Q: The target is the protein with UniProt accession F1RD40: FNISVQSGYEAISQELCVVTCLKDLTSVVDIKTSSRPAMIGSLTDGSTETFWESGDEDKNKTKSITISCVKGINASYVSVHVDNSRDIGNKVTSMIFLCGKAVEDLCRIKQIDLDSRHMGWVTSELPGGDHHVIKIELKGPENTLRVRQVKVLGWKEGESIKIAGQISASVAQQKNCEA

The starting design is an antibody Fv: VH: QVQLVQSGAEVKKPGASVKVSCKASGYTFTSYIIHWVRQATGQGLEWMGMMNPYSGDTYYAQKFQGRVTMTRNTSISTAYMELSSLRSEDTAVYYCAREGFEYPYFDYWGQGTTVTVSS VL: QSVLTQPPSVSAAPGQKVTISCSGSSSNIGEKFVHWYQQLPGTAPKLLIYDNNGRPSGIPDRFSGSKSGTSATLGITGLQTGDEADYYCGTWDSSLSSGVVFGGGTKLTVL

Predicted structure:
Amino acid sequence: FNISVQSGYEAISQELCVVTCLKDLTSVVDIKTSSRPAMIGSLTDGSTETFWESGDEDKNKTKSITISCVKGINASYVSVHVDNSRDIGNKVTSMIFLCGKAVEDLCRIKQIDLDSRHMGWVTSELPGGDHHVIKIELKGPENTLRVRQVKVLGWKEGESIKIAGQISASVAQQKNCEA
Amino acid sequence: QVQLVQSGAEVKKPGASVKVSCKASGYTFTSYIIHWVRQATGQGLEWMGMMNPYSGDTYYAQKFQGRVTMTRNTSISTAYMELSSLRSEDTAVYYCAREGFEYPYFDYWGQGTTVTVSS
Amino acid sequence: QSVLTQPPSVSAAPGQKVTISCSGSSSNIGEKFVHWYQQLPGTAPKLLIYDNNGRPSGIPDRFSGSKSGTSATLGITGLQTGDEADYYCGTWDSSLSSGVVFGGGTKLTVL
Repeated sequence: FNISVQSGYEAISQELCVVTCLKDLTSVVDIKTSSRPAMIGSLTDGSTETFWESGDEDKNKTKSITISCVKGINASYVSVHVDNSRDIGNKVTSMIFLCGKAVEDLCRIKQIDLDSRHMGWVTSELPGGDHHVIKIELKGPENTLRVRQVKVLGWKEGESIKIAGQISASVAQQKNCEA
Repeated sequence: QVQLVQSGAEVKKPGASVKVSCKASGYTFTSYIIHWVRQATGQGLEWMGMMNPYSGDTYYAQKFQGRVTMTRNTSISTAYMELSSLRSEDTAVYYCAREGFEYPYFDYWGQGTTVTVSS
Repeated sequence: QSVLTQPPSVSAAPGQKVTISCSGSSSNIGEKFVHWYQQLPGTAPKLLIYDNNGRPSGIPDRFSGSKSGTSATLGITGLQTGDEADYYCGTWDSSLSSGVVFGGGTKLTVL
């Protein structure tokens, strides 16, 4: 990741953002699915043994999961767990990640294609901001598909500011900046 | 503002067909599914089917399968519902309705089109 | 007739509270969102409650929705004469001929 060192205060602010580490924000975002809302709890329960399965209300439309973040929540990554090896009649073979300020202005970020035996997490990096709507469009060869978990990783704005004087050497040693 | 404006009232004889139009404005027409719902005088709401304006794909309630056709013309943001082999029990007000974001609730409705079937 | 069962009518005085029930099954209300529509006399239906308990912009908080098991409930407090209307629950039903289903409607009279 890129760190600016243009000023002492700005460098501290940038390093504080790096130092706070990404947190699991899944419990503080709003998650909706295109169908079978009764199964949404399976996406966030921490288990890859449970699943959300798309319903027939998705007939003739794109199957999707939509994540909405309130002000002050900054999502950096979204991860989706699928298991095509177990979910033989409910495979996910393509994911399209979109992000924007509102559902009306979503921009496509990334498409990830999965083989018919994929098992595990699929992760997309997200652009930052105060408010995000993230949409994950899902495709598969069958009429229904399954997703077993969703996670959102990021940071809360207030938390980064309040510990500016306590940037720890342990966090700095933990980092090995990518990019 | 989202608006759905339907064609005017129709009087038809049994055995004829009727085609009702629904012109959408104030939103991206191809991004929301259009449903058709009818209501006979003094009766409840009856769902007839839905049409995806992006793809043109349709799904009809079984009661109307074989008699109803739902289409669109995306260049003028207009959906159509055609019902054939009309009977007196098809006398009703016909509504188009827009499906809400990603779930089949109907957040905007047309004003309704009265179709009267009489001999 | 209706897959979803509503009482045909309810009545109450201005200022009072009413509830309108909507009974379904595991193939609809049990696993799907329930929505409510208000139809004032001579008008098209209007979305009142979506996704069990959400209120669209412009709907006052004296209208509320809830769901338990295979039943949903619309609550209206502080009744006004302008609330006199027909009320319909609606949802997706996944049984044999899957699609949108409505309740038979409940006529609310404000006396």

How does it sit?

A: The structures and binding changes here are all computed, not measured in the lab. Numbering is sequential along each chain; binder residues carry VH or VL, and all others are the target's.

The Fv gathers around a target loop running from Asp56 to Lys61. VL Lys32 and CDR-L3 meet its acidic end, CDR-H2 lies against Lys59 and Asn60, and VH Glu99 pairs with Lys61. CDR-H3 also reaches the neighboring strands, while VH Tyr103 and VL Phe33 rest on Pro37.

Q: What does VH N52A do in CDR-H2?

A: It is computed to be strongly unfavorable against the start, which remains the reference. The asparagine hydrogen-bonds to the backbone of Asn60. Alanine's side chain cannot, which may be why the variant has no reliable pose.

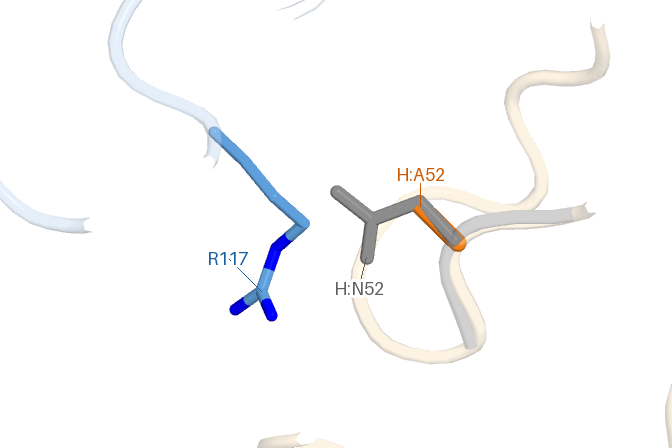
VH N52A near target Arg117, with the old binder overlaid on the new pose; old side chains are gray, new ones orange and target residues blue. The close-ups each come from a single predicted structure, whose polar contacts are dashed; only those that persist from model to model count as bonds in the text.

Q: And VH E102T, in CDR-H3?

A: A much weaker binder is expected, so the reference stands. Glutamate hydrogen-bonds to Ser64 and Thr66 and forms a salt bridge with Lys135, all on strands. Threonine is short and neutral, and with it the Fv cannot be placed confidently.

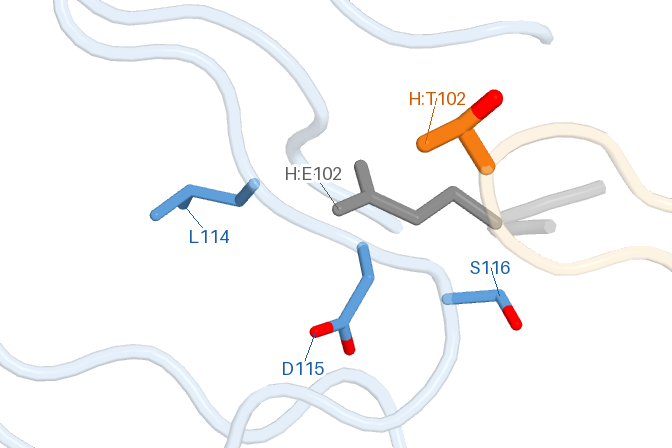
VH E102T near target Leu114, Asp115 and Ser116, with the old binder overlaid on the new pose.

Q: What about VH E102D?

A: This mutation is computed to be favorable and gives a new reference. Aspartate keeps the charge on a shorter arm, retaining only the Thr66 hydrogen bond. VH Met50 also leaves Lys59, and VH Asn52 and VH Thr58 lose their bonds to Asn60, so the contacts do not explain the gain.

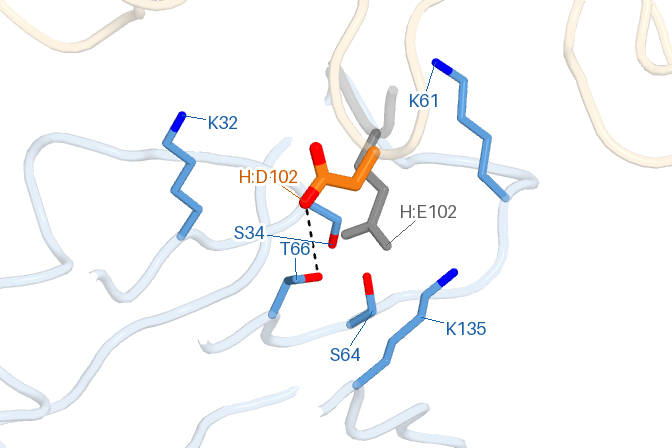
VH E102D with target Lys32, Ser64, Thr66 and Lys135.

Q: Next door, how does VH Y103K fare?

A: It is expected to bind far more weakly and is dropped. Tyrosine lies against Ser34, Pro37 and Glu57 and hydrogen-bonds to that glutamate. Lysine could in principle pair with Glu57, yet no dependable pose emerges, suggesting that the ring's broad surface matters.

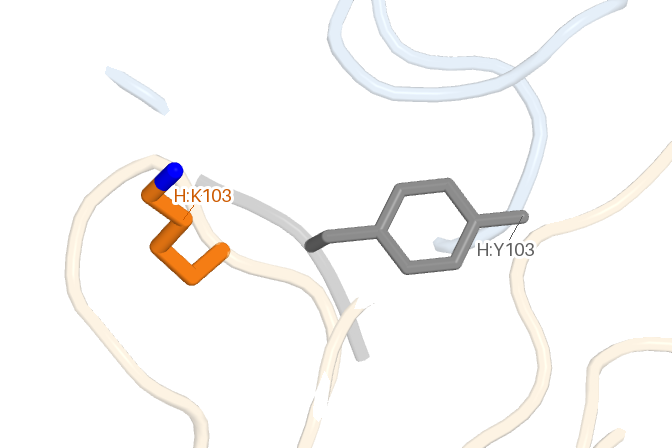
VH Y103K, with the old binder overlaid on the new pose and no target residue close enough to draw.

Q: What happens with VL E31V, in CDR-L1?

A: The round is computed to be unfavorable, and glutamate stays. In the reference it only grazes Arg36, Pro37 and Ala38. Valine settles against Ala38, and VH Asn52 regains its bond while VH Ile33 leaves Lys61. A nonpolar group may be a poor neighbor for Arg36.

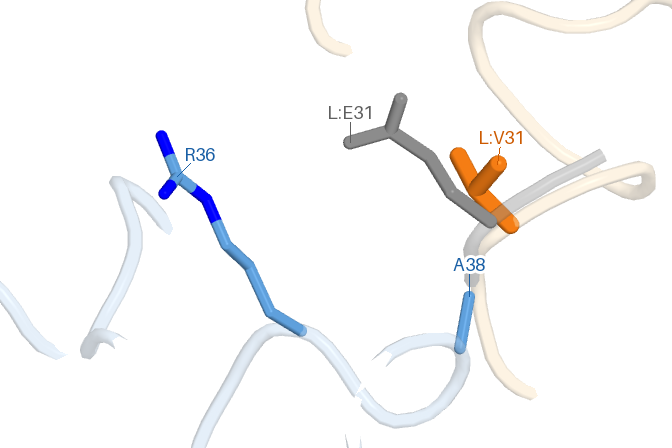
VL E31V with target Arg36 and Ala38.

Q: Back in CDR-H3, what of VH D102L?

A: It is computed to be very unfavorable and is not kept. Leucine cannot make aspartate's hydrogen bond to Thr66, and its pose is uncertain. With both neutral replacements faring badly, this lysine-rich patch appears to want a carboxylate.

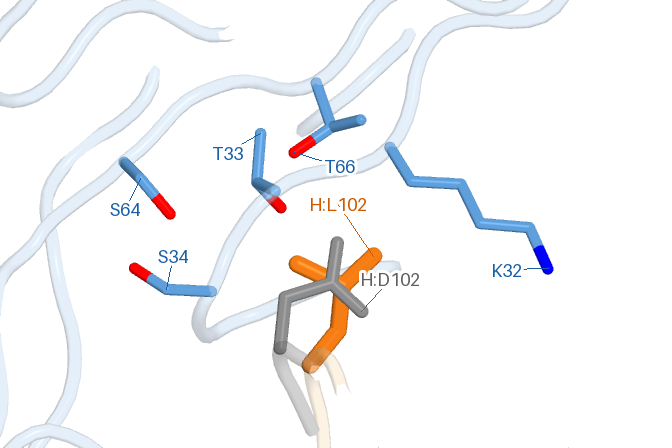
VH D102L with target Lys32, Ser34, Ser64 and Thr66.

Q: How about VL D51I, in CDR-L2?

A: Expect a far weaker binder than the reference, which holds. Aspartate forms a salt bridge with target Lys32, on a strand. Isoleucine offers that charge no partner, a plausible reason why no trustworthy pose is found.

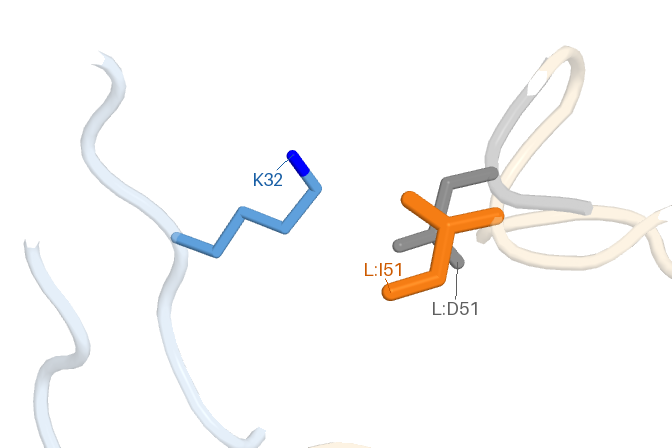
VL D51I with target Lys32.

Q: And VL E31N?

A: It is computed to be about neutral and is not carried forward. Asparagine trades glutamate's glancing contacts for packing against Ala38. CDR-H3 adds hydrogen bonds to target Lys32 and Ser64, without a net benefit. Staying polar may be what separates it from valine.

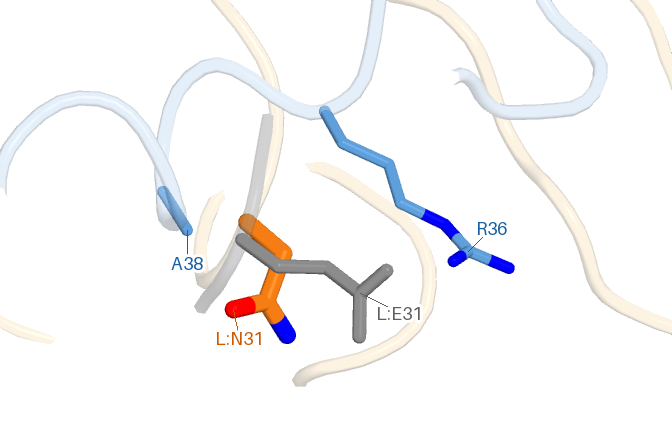
VL E31N with target Arg36 and Ala38.

Q: What does VL E31D give?

A: An expected stronger binder, so it joins VH E102D in the reference. Where glutamate merely brushes Arg36, aspartate lies against it and forms a salt bridge. VH Ile33, VH Met50 and VH Asn52 also pick up contacts with Asn60. Set beside valine and asparagine, this suggests that the position rewards a negative charge held at a suitable distance.

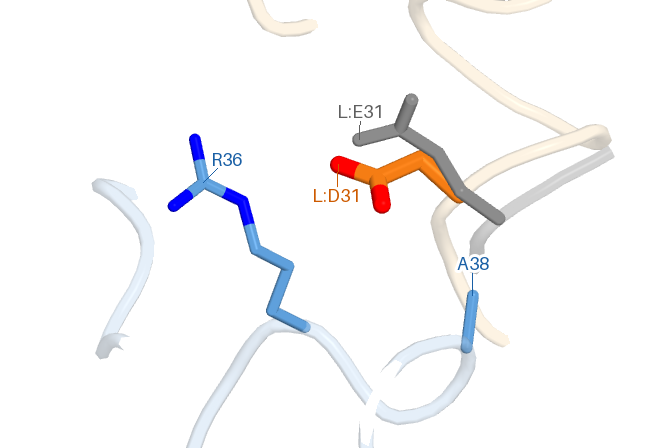
VL E31D with target Arg36 and Ala38.

Q: In CDR-H2, how does VH Y59T compare?

A: It is computed to be favorable and enters the reference too. Tyrosine leans on target Lys59; threonine preserves that contact and adds a hydrogen bond to Asn60, perhaps because its hydroxyl sits closer to the backbone. Elsewhere, VL Phe33 gains contact with target Lys32, and VL Trp92 with Lys59.

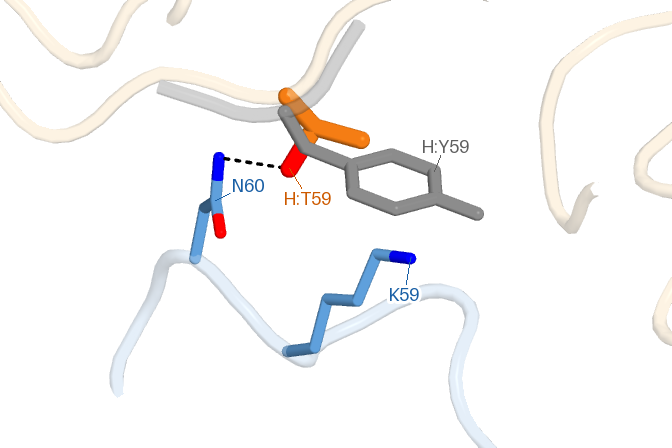
VH Y59T with target Lys59 and Asn60.

Q: What about VH T58K + VL F33L, in CDR-H2 and CDR-L1?

A: Together they are expected to make a weaker binder, and neither is kept. VH position 58 hardly reaches Asn60 with either side chain. Leucine keeps phenylalanine's contact with Pro37 but loses target Lys32. VH Asp102 also loses the bonds to Ser64 and Lys135 that it has in this reference, and VH Tyr103 leaves Ser34. The round cannot separate the two mutations' effects.

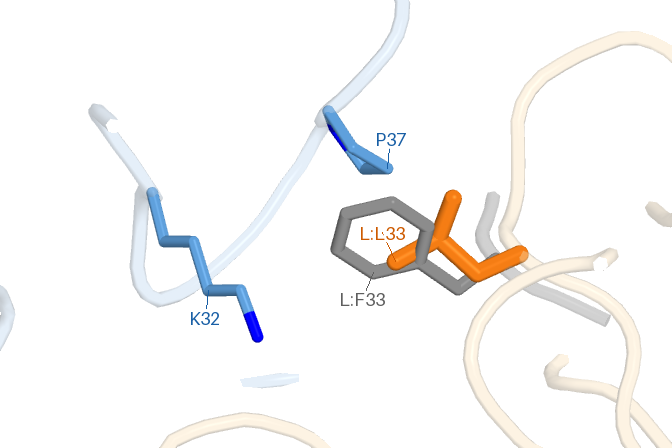
VL F33L with target Lys32 and Pro37.

Q: And VL G54R, in CDR-L2?

A: Predicted binding is essentially unchanged, so the reference keeps glycine, which has no steady contact with the target. Arginine reaches Asp30 for a salt bridge, and CDR-H3 gains contacts with target Lys32. However, VH Ile33 leaves Asn60 and Lys61, and VH Phe101 leaves Lys135, so gains and losses may cancel.

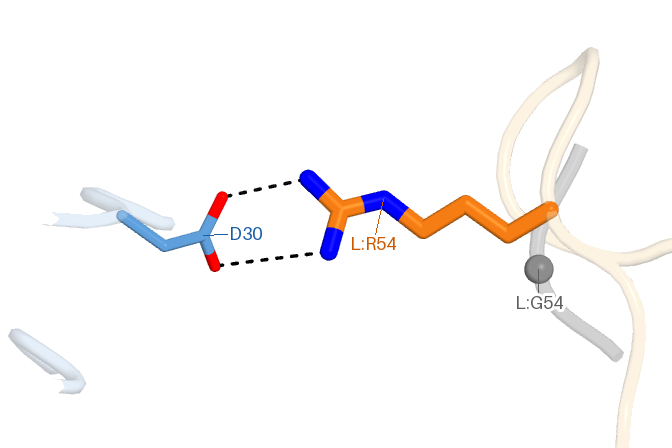
VL G54R with target Asp30.

Q: How does VL D51Y do?

A: It is computed to be unfavorable, and aspartate stays. Tyrosine lies against target Lys32 in place of the salt bridge, while VL Phe33 loses that lysine and VH Ile33 loses Asn60 and Lys61. The ring may compensate in part, which would fit a milder setback than isoleucine's.

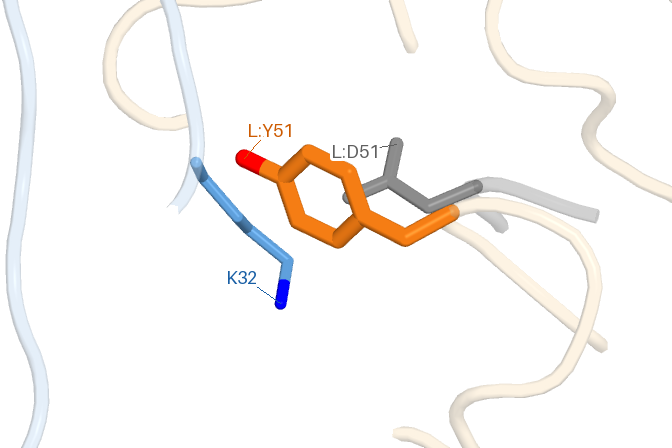
VL D51Y with target Lys32.

Q: What about VL F33V?

A: A much weaker binder is expected, leaving the reference in place. Valine touches Pro37 but no longer target Lys32; contacts around Asn60 rearrange, and VH Phe101 leaves Lys135. Leucine also misses target Lys32, so the aromatic ring seems needed to span from there to Pro37.

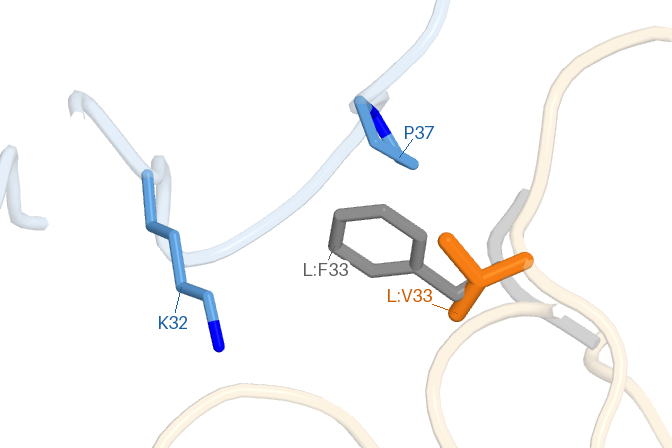
VL F33V with target Lys32 and Pro37.

Q: Which design comes out best overall?

A: The one carrying VH Y59T + VH E102D + VL E31D, expected to be a far stronger binder than the start, with a confidently predicted interface: VH: QVQLVQSGAEVKKPGASVKVSCKASGYTFTSYIIHWVRQATGQGLEWMGMMNPYSGDTTYAQKFQGRVTMTRNTSISTAYMELSSLRSEDTAVYYCAREGFDYPYFDYWGQGTTVTVSS VL: QSVLTQPPSVSAAPGQKVTISCSGSSSNIGDKFVHWYQQLPGTAPKLLIYDNNGRPSGIPDRFSGSKSGTSATLGITGLQTGDEADYYCGTWDSSLSSGVVFGGGTKLTVL

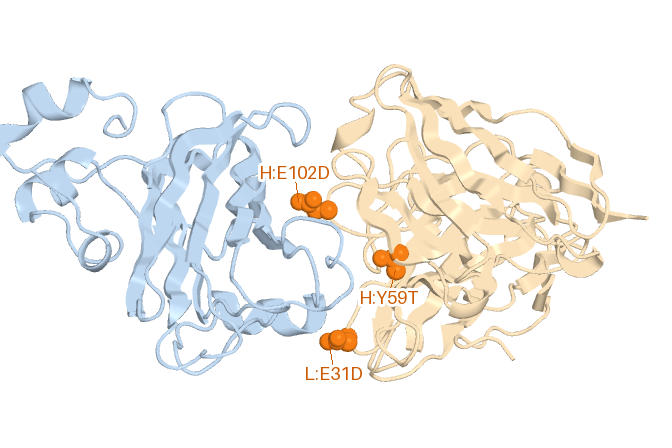
The whole final complex, with the target pale blue, the binder pale orange and side chains that differ from the start as orange spheres.

Q: What does this target want from a binder?

A: The predictions favor acidic side chains facing its basic ones: VH Asp102 at Lys135, VL Asp31 at Arg36 and VL Asp51 at target Lys32, with aspartate ahead of glutamate at the first two. They favor aromatic rings around Pro37, from VH Tyr103 and VL Phe33, and compact hydrogen-bonding groups at Asn60, from VH Asn52 and VH Thr59.

Other modelled contacts are untested by mutation. VH Glu99 pairs with Lys61, VH Phe101 covers Val103 and Leu106, and VL Lys32, VL Trp92, VL Ser94 and VL Ser98 surround Asp56.

The predictions argue against making the three aspartate positions hydrophobic, replacing either ring at Pro37, or removing the amide of VH Asn52. An added salt bridge, as from VL Arg54, need not help when other contacts give way.